Target: SRPBCC family protein, from Bacteria

Target sequence: MSRVIVKSSVFPAGVEAVWEKLQNLSSLQYVAAPFAAFEPADGRNDLIWSCGEIFRFRLRLFGLLSFGVHTIRIVTFDRETLTIYSNEGNPHVPVWNHRISLKPLGSNHTQYKDEVEIDAGWKTAFVCLWAKLFYAHRQRKWKKLLK

Starting nanobody (VHH), numbered sequentially along the chain: QVQLVESGGGLVQAGDSLRLSCAASGRTLSYPLMGWFRQALGKEREFVAVIITLDGNLYYTDSVKGRFTISRDNAKNTVYLQMNSLKPEDTAVYYCARELLPPRFSSAPRRDLDYWGQGTQVTVSS

Backbone model:
Amino acid sequence: MSRVIVKSSVFPAGVEAVWEKLQNLSSLQYVAAPFAAFEPADGRNDLIWSCGEIFRFRLRLFGLLSFGVHTIRIVTFDRETLTIYSNEGNPHVPVWNHRISLKPLGSNHTQYKDEVEIDAGWKTAFVCLWAKLFYAHRQRKWKKLLK
Amino acid sequence: QVQLVESGGGLVQAGDSLRLSCAASGRTLSYPLMGWFRQALGKEREFVAVIITLDGNLYYTDSVKGRFTISRDNAKNTVYLQMNSLKPEDTAVYYCARELLPPRFSSAPRRDLDYWGQGTQVTVSS
Repeated sequence: MSRVIVKSSVFPAGVEAVWEKLQNLSSLQYVAAPFAAFEPADGRNDLIWSCGEIFRFRLRLFGLLSFGVHTIRIVTFDRETLTIYSNEGNPHVPVWNHRISLKPLGSNHTQYKDEVEIDAGWKTAFVCLWAKLFYAHRQRKWKKLLK
Repeated sequence: QVQLVESGGGLVQAGDSLRLSCAASGRTLSYPLMGWFRQALGKEREFVAVIITLDGNLYYTDSVKGRFTISRDNAKNTVYLQMNSLKPEDTAVYYCARELLPPRFSSAPRRDLDYWGQGTQVTVSS
């Protein structure tokens, strides 16, 4: 059975600045480090996310543990609703559906939310615990990136 | 089905304190975000203070840090804004607002918060 986790915080930047950063692979790599490293499996550097494409990354945790190829399929990347939705997975976690949403709180602040649906069979509870820590880390890194 | 009602506004002198209250009526619901916004004459509505209820973290806009405190009383379904050391630039209509439960993955998220109060005027004279 899948479980959904939610993490939210307020970023010290307006929604347009946050949205601009979300378009770049380098933002993902920065906010995921050192918990997870995403290396493009097909050698594409300076990747820009695009709706309908599948992106493949070699995934390493803490620089040591290889978790195989993590796929990210962008389903929604919509500036009008301020929403990014992706279907993701890897051999250890086959279901990792991720929605990012933004709400402007004024010209200089944004509510940022990660919603993640996880199904890893019997490991789901353990993966959800790790994911809560991971997304809390990512949001702290986002706040640093946006200063 | 949820109504938010602000109270506690008024006219005060610079340096004074006010406490705003926002009571919610209706069924007890889960609100991932609760907070206060303000709109000064001729300006866009802006964030003042919010609670992210999932982890209890509090956020304040820069101009009110150290002077304003947001808090809540879950038993009374009420959110408070304690405003100390008020300045004329704090003059605005103050609104409370809440986000309803996170939307399901099949639903498009809204850009705005789900419930808003009618507003209460705070006027700070110099």

Every structure and binding outcome here is a computational prediction, not a measurement.

## Mutant 1: S107P

Is the S107P binder expected to bind the target worse?

Result: Yes, worse. In the binder's CDR3, S107 makes a backbone hydrogen bond with target R99, which proline only grazes. Proline's constrained backbone may suit this spot poorly, and a new salt bridge from binder E99 to target K103 does not compensate. The starting design remains the current lead.

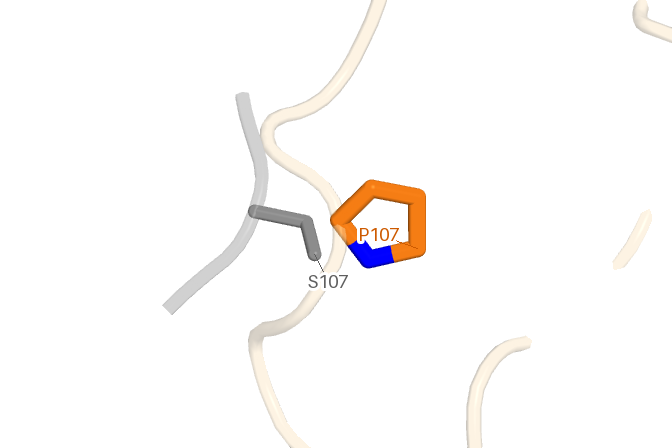
S107P, with the old side chain gray and the new one orange; target residues, blue in other close-ups, are too distant to appear. Here and below, any dashes link polar atoms that lie close in one sampled model; the description keeps to bonds found in a majority of the models.

## Mutant 2: I52P+S107I+D112N

Does I52P+S107I+D112N still hold onto the target as well in the prediction?

Result: No, far less well, and no reliable pose emerges. Previously, binder I52 in CDR2 rested against target S8, binder S107 bonded to target R99, and binder D112 brushed target K103. The substitutions cannot be judged separately, and all are dropped.

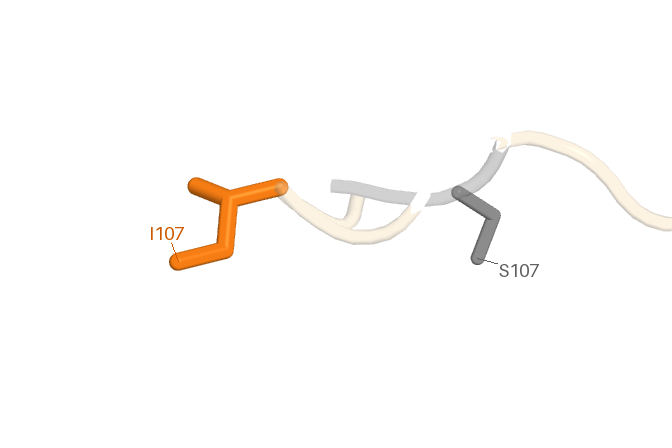
S107I, overlaid on the earlier pose, with no target residue near enough to draw.

## Mutant 3: S107Y+D112V+L113F

How does S107Y+D112V+L113F alter predicted recognition of the target?

Result: Recognition worsens greatly, leaving the binder's placement uncertain. In the current lead, binder S107 bonds to target R99, while binder D112 and L113 skim target K103. Added bulk or lost charge in CDR3 could be responsible.

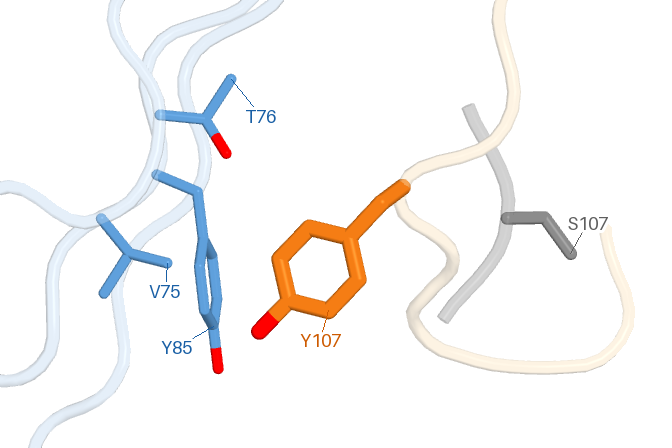
S107Y beside target V75, T76 and Y85.

## Mutant 4: F105H

Briefly: F105H and predicted binding?

Result: Impairs it. Binder F105 lies against target Y85, N97, R99 and E115 through E117, whereas the more polar histidine finds no lasting contact. Both binder 105 and S107 lose their backbone bonds to target R99, although binder E99 gains a salt bridge with target K103. These changes alone do not establish why histidine fares worse.

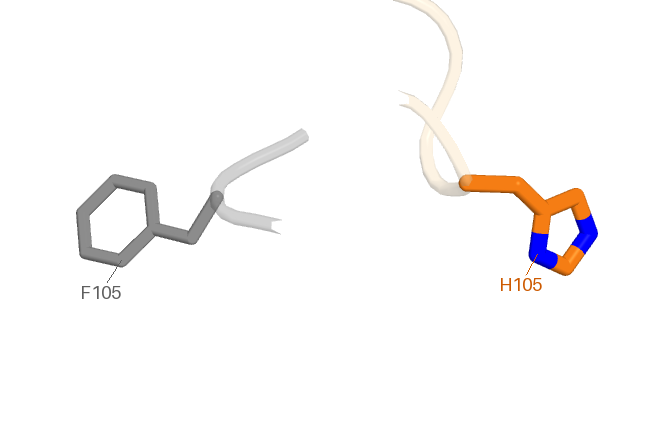
F105H, with the old binder overlaid on the new pose and no target residue in range.

## Mutant 5: P103E

Does P103E reduce computed binding?

Result: No, binding holds at about the same level. Binder P103 and S107 both had backbone hydrogen bonds to target R99. Both bonds disappear and the glutamate finds no stable partner, suggesting that they contribute little. The starting design stays.

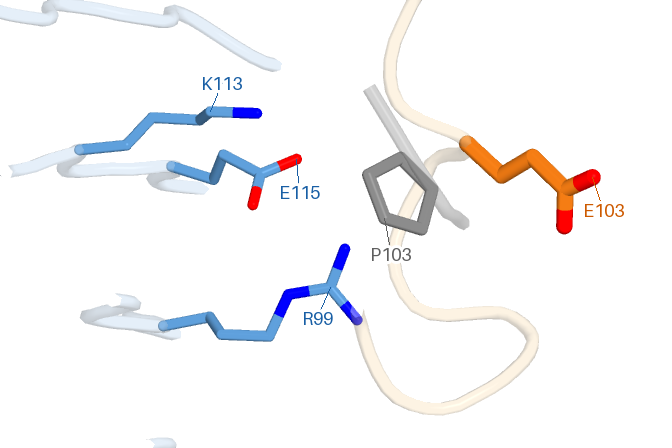
P103E near target R99, K113 and E115.

## Mutant 6: I52F+L100A+P109S

Is I52F+L100A+P109S predicted to bind the target worse?

Result: No, better, and it becomes the current lead. Where binder I52 met only target S8, the broader phenylalanine covers target S8, S9, V10 and Q111. Binder F47 now reaches target V10, binder Y59 hydrogen-bonds to target S9, and binder L113 settles against target K103.

Binder position 100 has no lasting contact either way, while P109S trades packing against target T83 and S101 for a backbone bond to T83. Fuller coverage of the target's strands by the ring is a plausible cause, but this mutant does not isolate it.

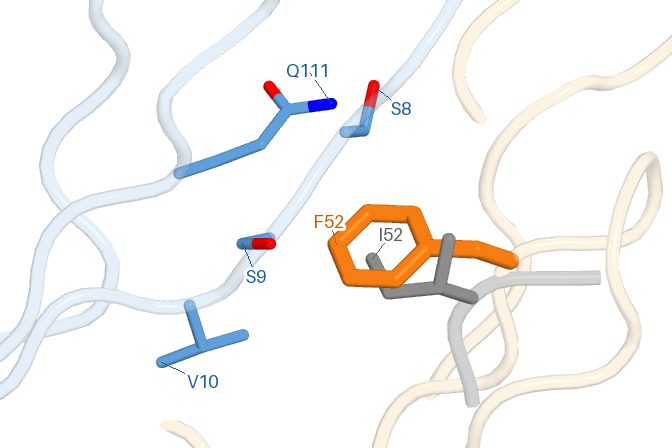
I52F with target S8, S9, V10 and Q111.

## Mutant 7: F52I+L54I+S109P

Does the modelled F52I+L54I+S109P mutant hold on as well as the current lead?

Result: No, it holds on less well. Binder I52 keeps target S8 and V10 but gives up S9 and Q111. Binder I54 still meets target V6, and binder P109 lies against target T83, R99 and S101. Binder F105 and L113 also lose some packing. The smaller side chain at 52 may matter, though the other substitutions could contribute.

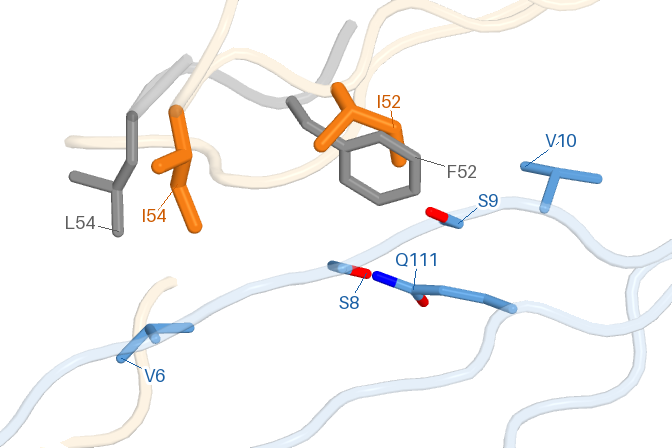
F52I and L54I with target V6, S8, S9, V10 and Q111.

## Mutant 8: E99A+P102Q+F105D

How does E99A+P102Q+F105D change modelled recognition?

Result: Recognition worsens sharply, with no dependable pose. Binder E99 had a salt bridge to target K113 and a hydrogen bond to target Q111, which alanine's side chain cannot supply. Binder P102 only grazed the target, while binder F105 covered the patch around target Y85 and E115. Losing the glutamate is one possible cause.

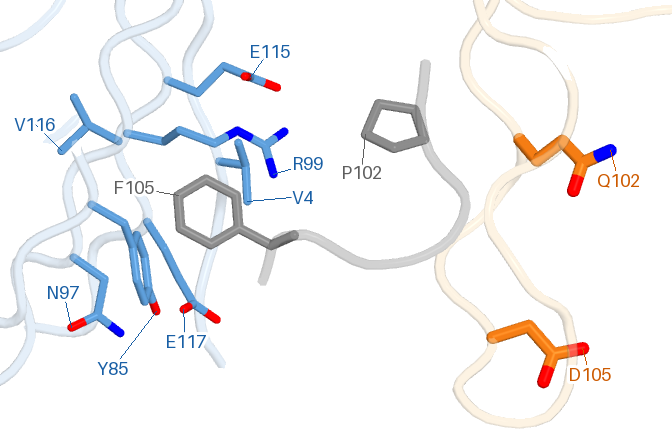
F105D and P102Q, overlaid on the earlier pose, near target Y85, N97, R99 and E115.

## Mutant 9: F105E

Does F105E reduce predicted binding?

Result: No, it increases it, and the substitution is kept. The ring's packing around target Y85 and E115 vanishes, and the glutamate has no persistent partner. CDR3 also loses backbone bonds to target R99 and T83.

Meanwhile, binder R111 gains a salt bridge with target E16, a hydrogen bond to the backbone of target R79 and packing against target P104. The loop may settle more favorably, since contacts at 105 itself do not explain the gain.

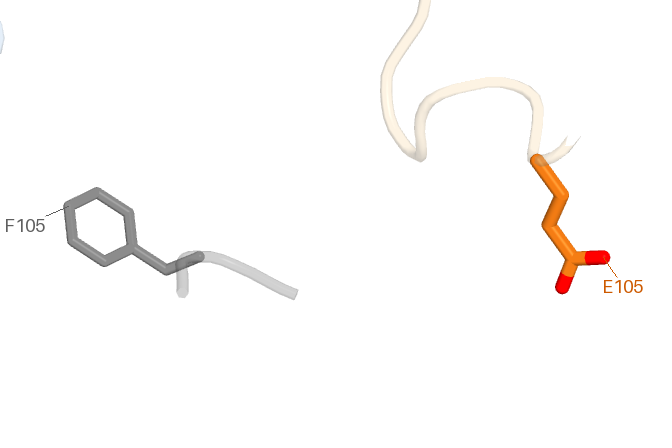
F105E, with the old binder overlaid on the new pose and no target residue close enough to show.

## Mutant 10: Y59L

Is the Y59L mutant expected to bind worse?

Result: Yes, far worse, and it cannot be placed with confidence. Binder Y59 in CDR2 lies against target S9 and V10 and hydrogen-bonds to target S9 and K143. Leucine has neither the ring nor the hydroxyl, so this site probably favors combining flat packing with polar bonding.

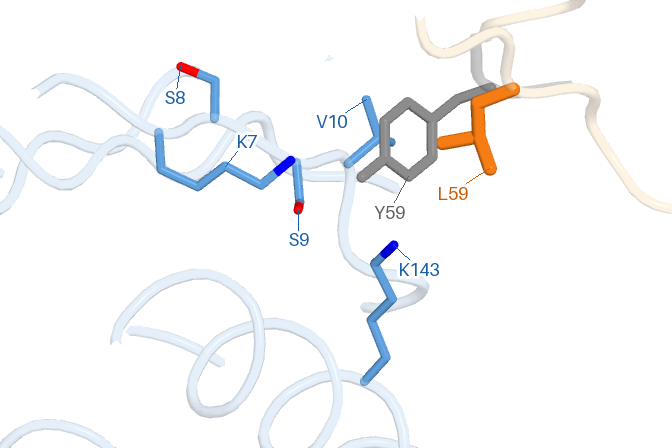
Y59L with target K7, S8, S9, V10 and K143.

## Mutant 11: F52L

Does F52L keep the same predicted hold on the target?

Result: No, it holds on less well. Leucine retains target S8 and S9 but misses V10 and Q111. Binder F47 also loses target V10, binder Y59 loses its bond to target S9, and binder R111 sits near the like-charged target R79. This lone substitution supports the inference that the ring at 52 both spans the strands and positions its neighbors. F52 stays.

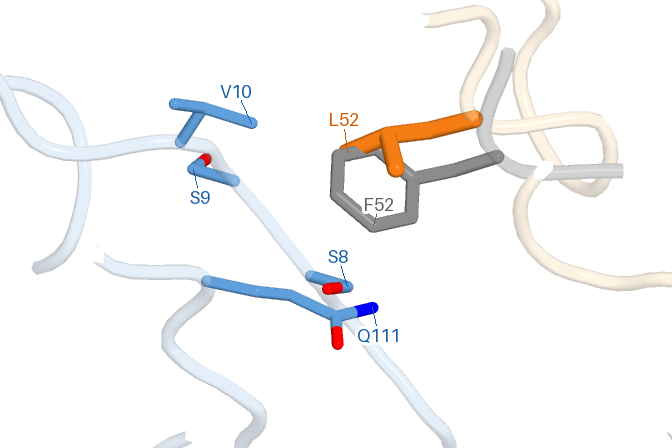
F52L against target S8, S9, V10 and Q111.

## Mutant 12: E99L

How does E99L alter computed recognition of the target?

Result: Recognition worsens greatly, and no trustworthy pose remains. Binder E99 pairs with target K113 and hydrogen-bonds to target Q111. Leucine's side chain can do neither, and probably leaves these polar groups facing a greasy surface without a partner.

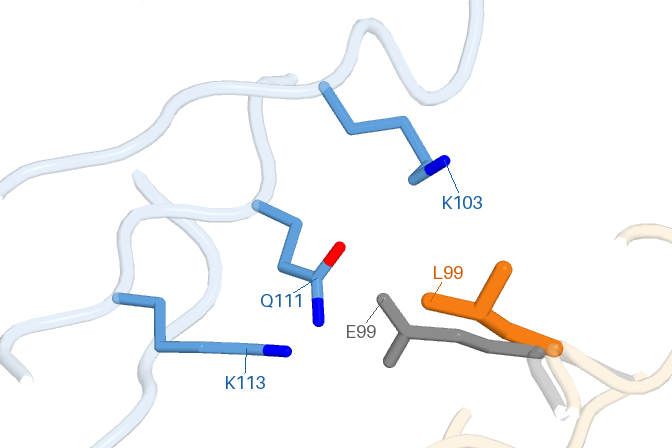
E99L, overlaid on the earlier pose, with target K103, Q111 and K113.

## Mutant 13: P32N

Briefly: P32N and modelled binding?

Result: Improves it, and N32 joins the current lead. Proline at this CDR1 position had no lasting contact, whereas asparagine hydrogen-bonds to target S8, on the strand that binder F52 and Y59 already engage. That bond, perhaps with a freer backbone, appears to outweigh binder R111 losing target E16 and P104 and binder L113 easing off target K103.

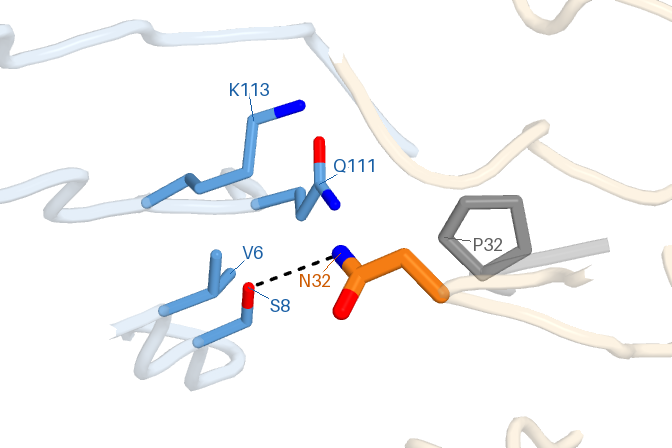
P32N with target V6, S8, Q111 and K113.

## Mutant 14: S109G

Does S109G reduce expected binding?

Result: No, binding holds about level. Binder S109 has no stable contact in the current lead, and glycine only brushes target T81 and T83, so little seems to depend on this side chain. Serine is retained.

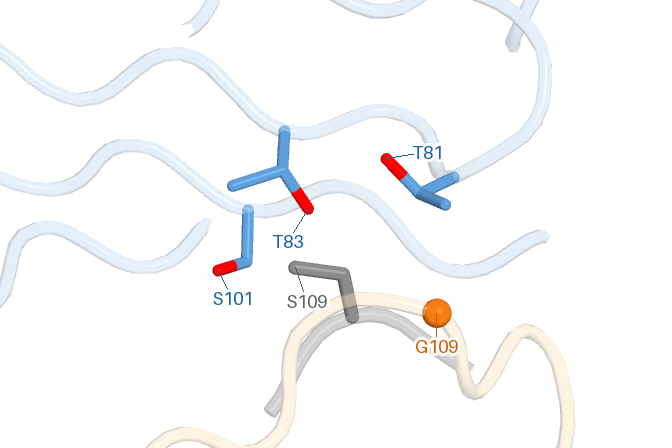
S109G near target T81, T83 and S101.

## Mutant 15: R110K+R111E+L113W

Is R110K+R111E+L113W predicted to bind worse?

Result: Yes, worse. Binder R111 hydrogen-bonded to the backbone of target R79 and E80 and leaned on target L82. Glutamate, which cannot donate such bonds, makes only glancing contact. Binder position 110 stays peripheral.

Binder W113 gains packing against target K103, L105 and Q111, but binder L33 loses target Q111 and binder F47 loses its backbone bond with target L105. Either charge reversal or crowding by tryptophan could explain the decline.

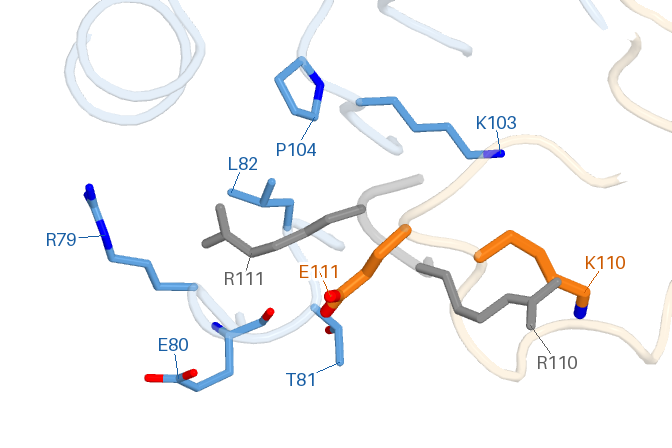
R111E and R110K with target R79, E80, T81, L82, K103 and P104.

## Mutant 16: S109T

Does the modelled S109T mutant still hold on as well as before?

Result: Yes, about as well. Threonine's extra methyl group may help it reach target T81, which serine did not, and binder R111 regains target P104. The added contacts bring no clear benefit, so the current lead is unchanged.

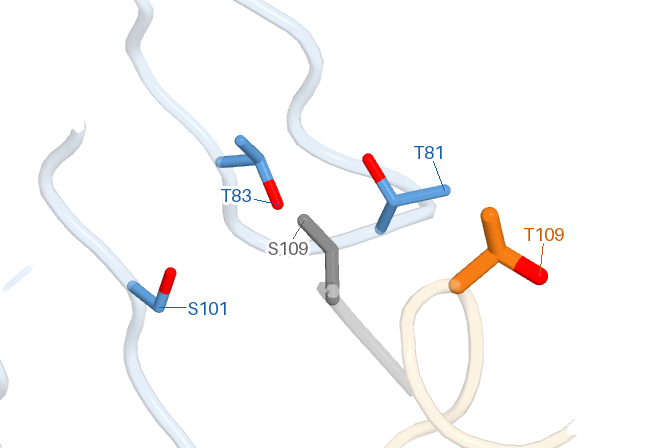
S109T beside target T81, T83 and S101.

## Mutant 17: E99L

With N32 now in the binder, how does E99L alter predicted recognition?

Result: Recognition again worsens greatly, without a reliable pose. Here binder E99 bridges target K103 and K113 and hydrogen-bonds to target Q111. The bond from N32 apparently cannot make up for removing the negative charge between these lysines.

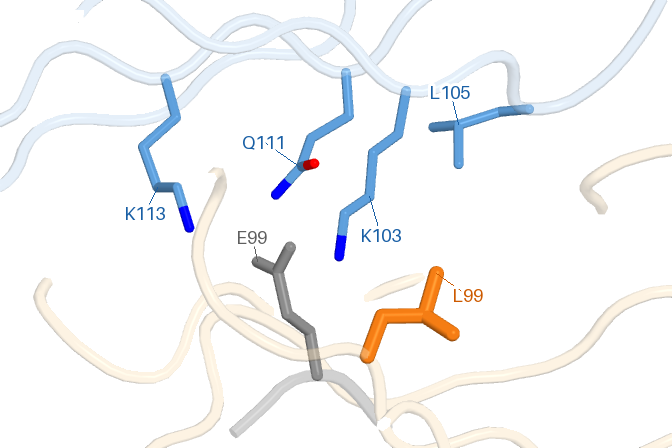
E99L, overlaid on the earlier pose, with target K103, L105, Q111 and K113.

## What this target wants from a binder

The best design is mutant 13, which carries P32N+I52F+L100A+F105E+P109S. It has a confidently modelled interface and is predicted to bind far better than the start.

Final sequence: QVQLVESGGGLVQAGDSLRLSCAASGRTLSYNLMGWFRQALGKEREFVAVIFTLDGNLYYTDSVKGRFTISRDNAKNTVYLQMNSLKPEDTAVYYCAREALPPRESSASRRDLDYWGQGTQVTVSS

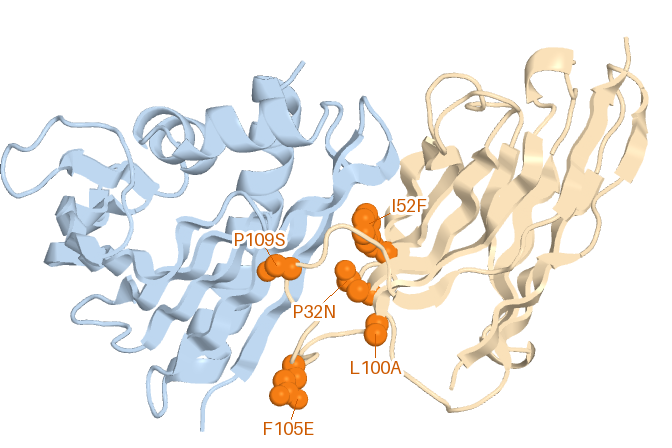
The final complex, with the target pale blue, the binder pale orange and side chains that differ from the start as orange spheres.

The predictions favor covering the target strand from V6 to V10, using an aromatic ring at binder 52, tyrosine at 59 and a hydrogen-bonding asparagine at 32. They also favor glutamate at binder 99, facing target K103, Q111 and K113.

Other contacts appear supportive but are not tested singly. Binder L54 meets target V6, binder D55 pairs with target K7, and binder L33 rests on target Q111. The binder's framework residues F37 and F47 contact target L105, while binder R111 bonds to the backbone of the target's R79–E80 loop.

Binder 109 tolerates small side chains, and at 105 glutamate is preferred to phenylalanine despite lacking contacts, so more contact is not always better. The predictions argue against proline at binder 107, histidine at 105, leucine at 52 and, above all, leucine in place of Y59 or E99.